Fitting an antibody to a mixed helical surface on an IstB-like protein

A surface where charged side chains lie among hydrocarbon ones poses a chemical problem: a binder must cover the nonpolar patches without stripping water from charges it cannot pair. The largely helical site considered here, on an IstB-like ATP binding protein from Flavobacterium, is such a surface. All structures and binding effects described were calculated, and none was measured.

Target sequence: MQTDHPFHYKANIERINFDQTRNVNRNTILRLAECKFVEKNEKILITGSTGVGKSYLGSALDYQARIQGFKVNYFNNSKLFAKLKIDKADGSYLRELAKIERQDVIILDDFGLQALDSSNRITLLEIIEDRHNNGSIIVISQIPEHGLYDIIGEKTITDAILDRLINESQRIELHGESMRKKRGINKG

Starting antibody Fv: VH: EVQLVQSGAEVKKPGESLKISCRGSGYTFTDYNIGWVRQMPGKGLEWMGIIYPRLSIIRYSPSFQGQVTISADKSINTAYLQWSSLKASDTAMYYCARDLFKFLLGFIAFAYWGQGTLVTVSS VL: DIQMTQSPSSLSASVGDRVTITCRASQSIGSALNWYQQKPGKTPKLLIYAASSLQSGVPSRFSGSGSGTDFTLTISSLQPEDFATYYCQQTDWDSPISFGQGTKVEIK

H: and L: mark the antibody's heavy and light chains, each numbered sequentially, and residues without a prefix belong to the target. In the starting model, CDR-H2 met Glu129 and His132, CDR-H3 lay across Leu94, Ile122, Leu125 and Glu126, and CDR-L3 reached Lys88 and Ser118. Each round was built on the running best and compared with it.

In round 1, H:p.Tyr52Leu was predicted to weaken binding greatly. The CDR-H2 tyrosine had rested against Glu129 and hydrogen bonded to it. Leucine has neither ring nor hydroxyl, which probably left the acid less well served. The variant could not be placed reliably on the target, and the starting design remained the running best.

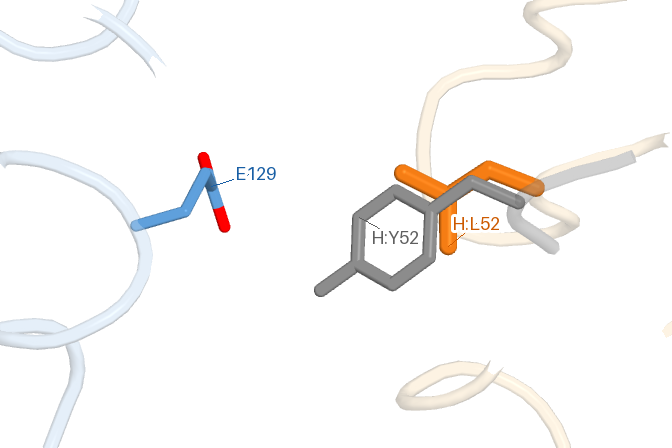
H:p.Tyr52Leu beside Glu129, with the old side chain in gray, the new in orange and the target in blue. Dashes in these pictures mark polar contacts in a single prediction; a bond that most other predictions lack is treated as absent in the text.

Round 2, H:p.Leu104Ala + H:p.Leu105Thr + L:p.Trp93Phe, was strongly disfavored by the calculation. H:Leu104 had lain against Glu126, H:Leu105 against Ile122 with its backbone bonded to Glu126, and L:Trp93 against Lys88. Every replacement was smaller, so lost packing may have mattered, but no dependable model emerged to apportion the blame.

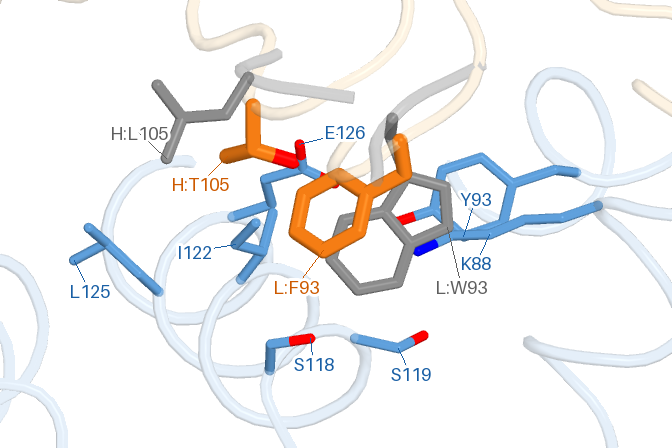
L:p.Trp93Phe + H:p.Leu105Thr, laid onto the earlier pose, near Lys88, Ile122 and Glu126.

Predicted affinity rose in round 3 with H:p.Phe101His + L:p.Trp93Asp. The histidine kept the phenylalanine's contact with Leu94. In CDR-L3, where tryptophan had merely leaned on Lys88, aspartate formed a salt bridge with it, hydrogen bonded to Ser119 and touched Ile122. H:Phe107 also gained contact with Lys88 and Tyr93, and H:Ile57 with Thr156. Charge pairing was a plausible explanation, although neither substitution was tested alone. Both entered the running best.

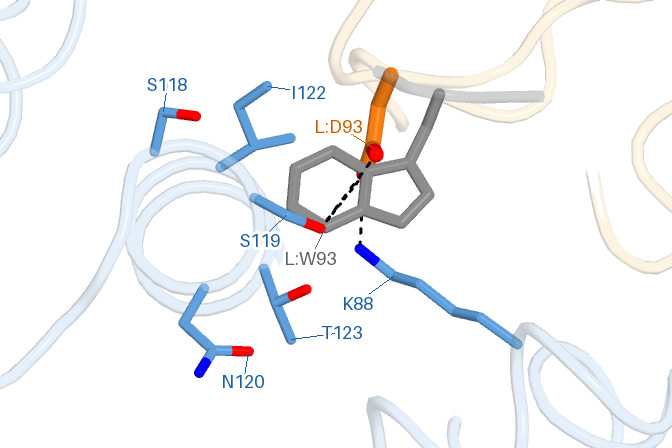
L:p.Trp93Asp near Lys88, Ser119 and Ile122.

H:p.Arg54Lys + H:p.Leu105Asn, in round 4, was expected to reduce affinity sharply. H:Arg54 had made a salt bridge with Glu129 and a hydrogen bond to His132, while H:Leu105 now lay against Leu125 and Glu126. Lysine keeps the charge but lacks arginine's flat, branched donor group, and asparagine is polar. Either could have contributed, and the binding mode was left uncertain.

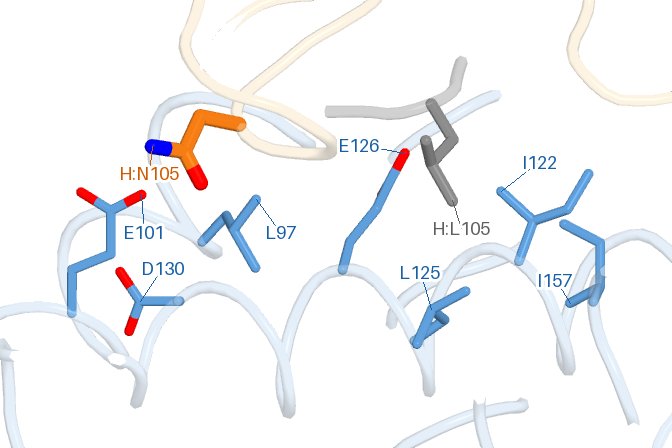
H:p.Leu105Asn, laid onto the earlier pose, among Ile122, Leu125 and Glu126.

Round 5 brought H:p.Arg54Met + H:p.Leu105Ala, which was predicted to be severely damaging. Methionine could not pair with the charge of Glu129, and alanine offered Leu125 little surface. With no trustworthy placement and both positions again changed together, their contributions could not be separated.

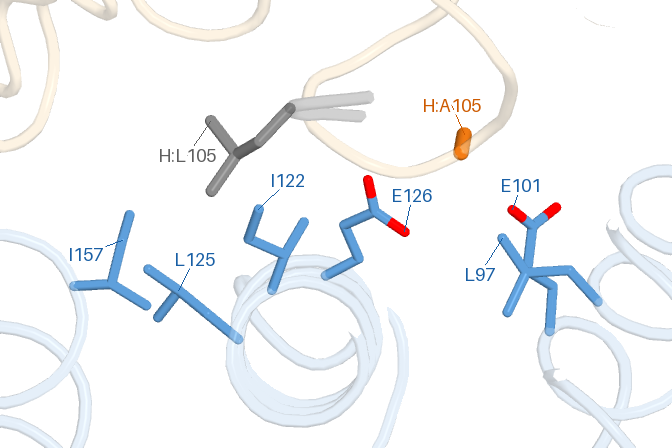
H:p.Leu105Ala, laid onto the earlier pose, near Ile122, Leu125 and Ile157.

With H:p.Tyr52Gln in round 6, predicted affinity fell steeply. Glutamine can donate a hydrogen bond, yet no convincing complex was found. Taken with the leucine result, this suggested that Glu129 was best met by tyrosine's combination of a rigid ring and a hydroxyl.

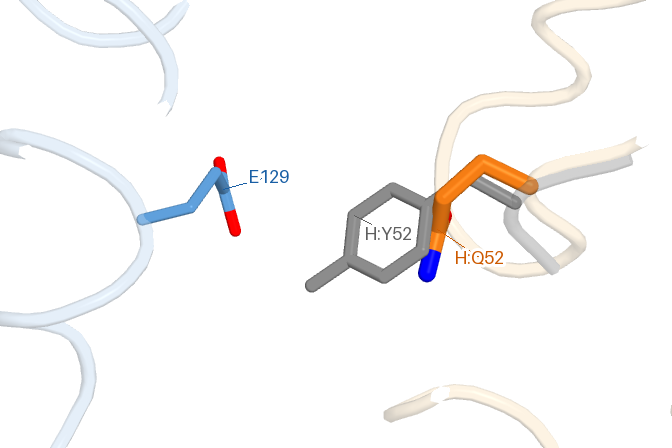
H:p.Tyr52Gln beside Glu129.

The calculation heavily disfavored round 7, H:p.Phe103Ile + H:p.Gly106Ala + H:p.Phe107Tyr. H:Phe103 had covered Glu129 and Asp130, the H:Gly106 backbone had bonded to Glu126, and H:Phe107 had met Lys88 and Tyr93. These modest changes may together have reshaped CDR-H3, but no reliable structure showed how.

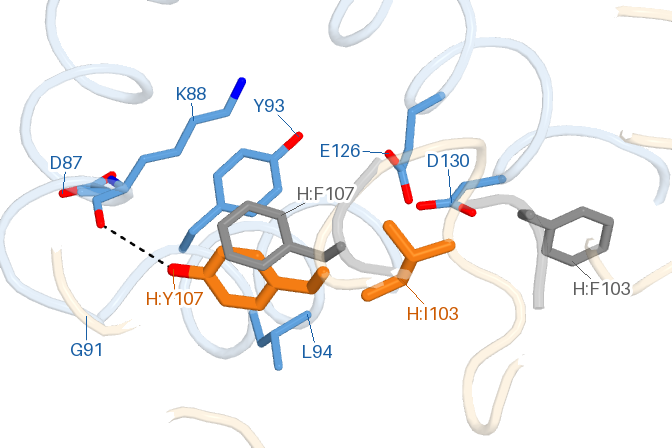
H:p.Phe107Tyr + H:p.Phe103Ile near Lys88, Tyr93, Leu94 and Asp130.

In round 8, H:p.Leu55Arg + H:p.Gly106Lys + H:p.Phe107Glu was predicted to weaken binding drastically. H:Leu55 had touched Glu129 and Arg164, so an arginine there risked repulsion from the latter. Glutamate removed the ring that had met Tyr93, and lysine added bulk and charge near Glu126. These remained conjectures, since the variant found no credible position.

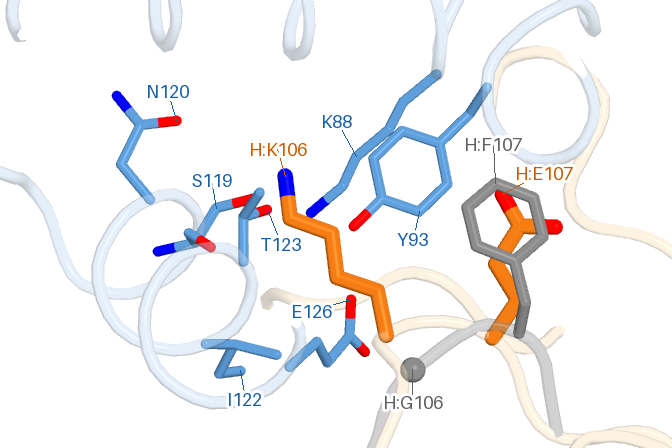
H:p.Gly106Lys + H:p.Phe107Glu, laid onto the earlier pose, near Lys88, Tyr93 and Glu126.

Round 9, H:p.Leu104Arg + H:p.Gly106Phe + L:p.Asp92Tyr, was expected to enhance affinity. Where leucine had only rested on Glu126, H:Arg104 formed salt bridges with Glu126 and Asp130 and bonded to the Glu126 backbone. H:Phe106 kept glycine's backbone bond and spread over Lys88, Tyr93, Ser119 and Ile122. L:Tyr92 reached Lys88, whereas the aspartate had had no steady partner. Against this, H:Arg54 drew near the like-charged Arg164, H:Ile57 left Thr156, and L:Asp93 left Ile122. The whole set joined the running best, with individual credit unresolved.

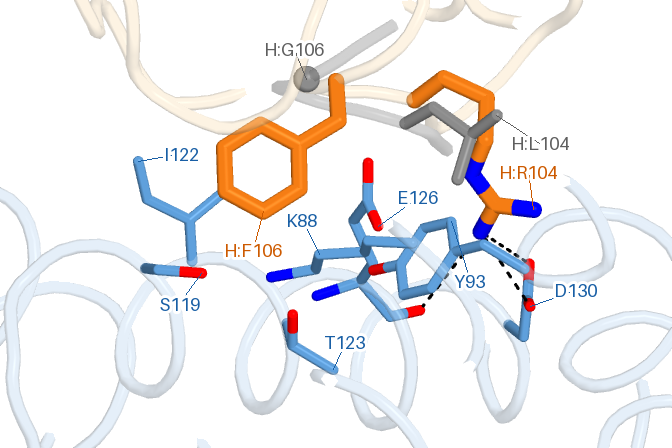
H:p.Gly106Phe + H:p.Leu104Arg among Tyr93, Ile122, Glu126 and Asp130.

H:p.Phe107Ser, in round 10, was predicted to weaken binding. The ring had covered Lys88, Tyr93 and Leu94, whereas serine only grazed Tyr93. H:Arg104 gained contact with Leu97 but lost its bond to the Glu126 backbone. The patch apparently needed a larger nonpolar cover, and phenylalanine stayed.

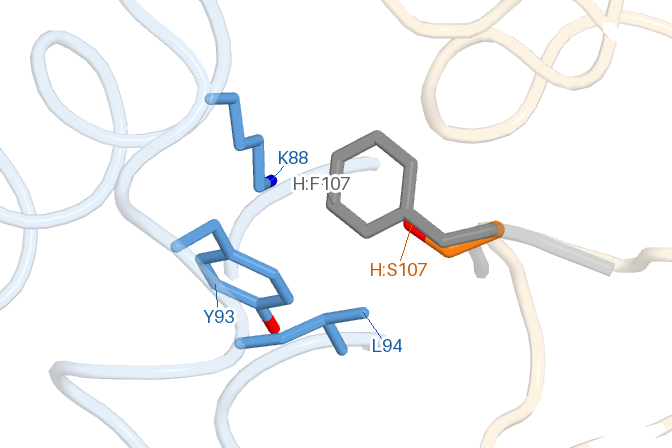
H:p.Phe107Ser facing Lys88, Tyr93 and Leu94.

Predicted affinity fell in round 11 with H:p.Ile57Phe. Both old and new CDR-H2 side chains touched Ile157, but H:Leu105 lost its packing against Glu126. The larger ring may have shifted the fit, though the contacts did not clearly explain the result.

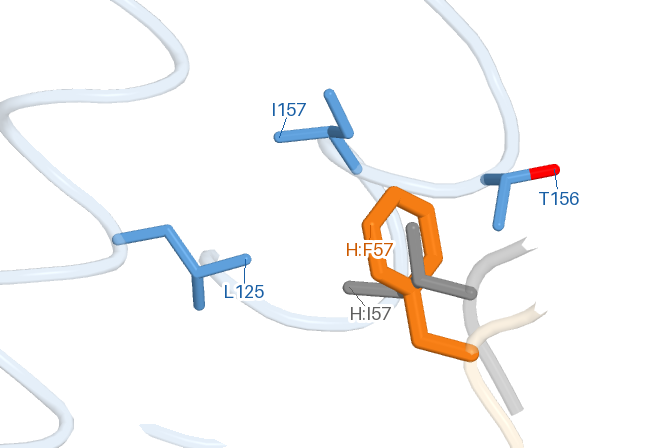
H:p.Ile57Phe near Leu125, Thr156 and Ile157.

In round 12, H:p.Ile57Asp + L:p.Gly30Phe was expected to reduce affinity greatly. Aspartate replaced the hydrocarbon facing Ile157, and a bulky ring replaced a CDR-L1 glycine that had only brushed Lys88 and Ala89. An unpaired charge or crowding could have been responsible, but the complex was too uncertain to tell.

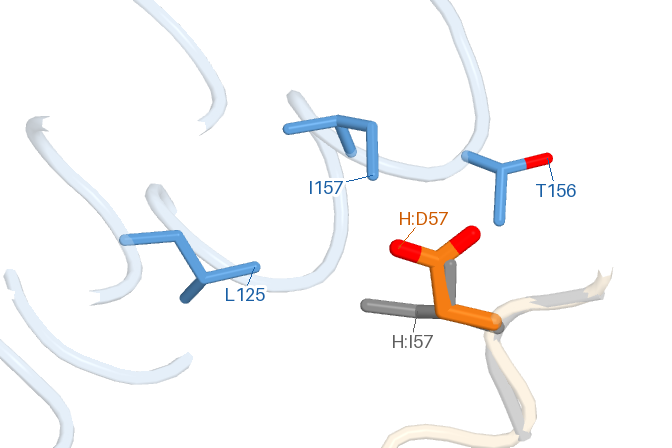
H:p.Ile57Asp, laid onto the earlier pose, near Thr156 and Ile157.

Round 13, H:p.Ile57Glu, was predicted to be highly damaging. No reliable arrangement was obtained, and here the acid was the only change. A carboxylate beside Ile157 would probably shed water without gaining a partner. The variants at this position together pointed to a compact aliphatic side chain.

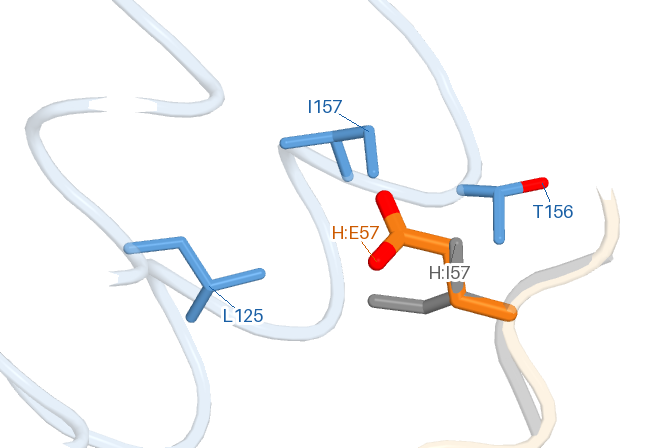
H:p.Ile57Glu, laid onto the earlier pose, near Leu125, Thr156 and Ile157.

In round 14, H:p.Phe106Gly was predicted to strengthen binding. The restored glycine gave up the ring's broad contacts and only skimmed Glu126. However, H:Phe103 regained Leu125 and Glu126, H:Arg104 reached Leu94, and H:Arg54 moved away from Arg164, although H:Leu55 left Leu125 and H:Ile57 left Ile157. Removing the ring seemed to let its neighbors settle better. This variant became the running best, implying that round 9 had owed its gain to H:Arg104, L:Tyr92 or both.

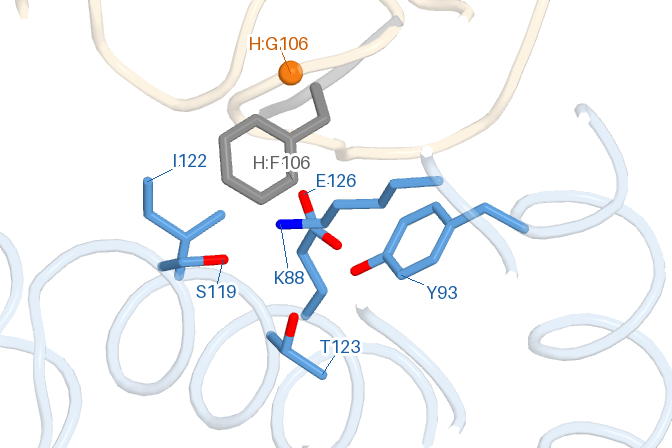
H:p.Phe106Gly near Lys88, Tyr93, Ile122 and Glu126.

The best design overall thus carried H:p.Phe101His + H:p.Leu104Arg + L:p.Asp92Tyr + L:p.Trp93Asp. Its predicted affinity was far above that of the start, with moderate confidence in the modelled interface.

Final antibody Fv: VH: EVQLVQSGAEVKKPGESLKISCRGSGYTFTDYNIGWVRQMPGKGLEWMGIIYPRLSIIRYSPSFQGQVTISADKSINTAYLQWSSLKASDTAMYYCARDLHKFRLGFIAFAYWGQGTLVTVSS VL: DIQMTQSPSSLSASVGDRVTITCRASQSIGSALNWYQQKPGKTPKLLIYAASSLQSGVPSRFSGSGSGTDFTLTISSLQPEDFATYYCQQTYDDSPISFGQGTKVEIK

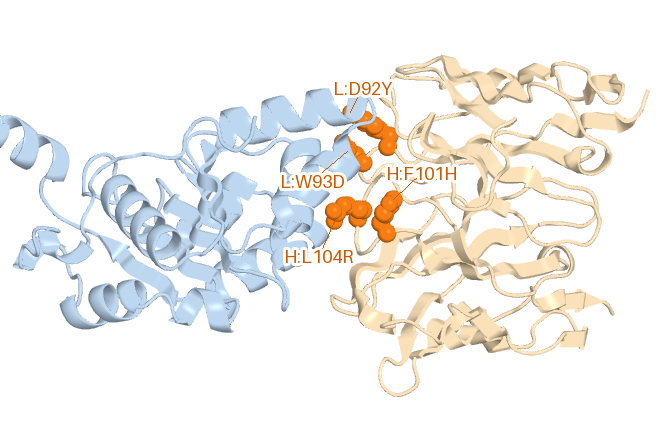
The final complex, with the target in pale blue, the binder in pale orange and side chains that differ from the start as orange spheres.

For this target, the predictions favored polar partners for the charges, set within close hydrophobic packing. Glu129 was best served by the ring and hydroxyl of H:Tyr52, supported by H:Arg54. The favored design also placed a cation, H:Arg104, by Glu126 and Asp130, and an anion, L:Asp93, by Lys88 and Ser119, though neither was tested alone. Its nonpolar cover came from H:Phe107 over Tyr93 and Leu94, H:Phe103 over Leu125, H:Leu105 over Ile122 and Ile157, and H:Ile57 by Thr156. The calculations argued against replacing H:Tyr52, shrinking H:Phe107, putting an acid or a bulky ring at H:57, and filling the space at H:106, where glycine was preferred despite touching less of the target.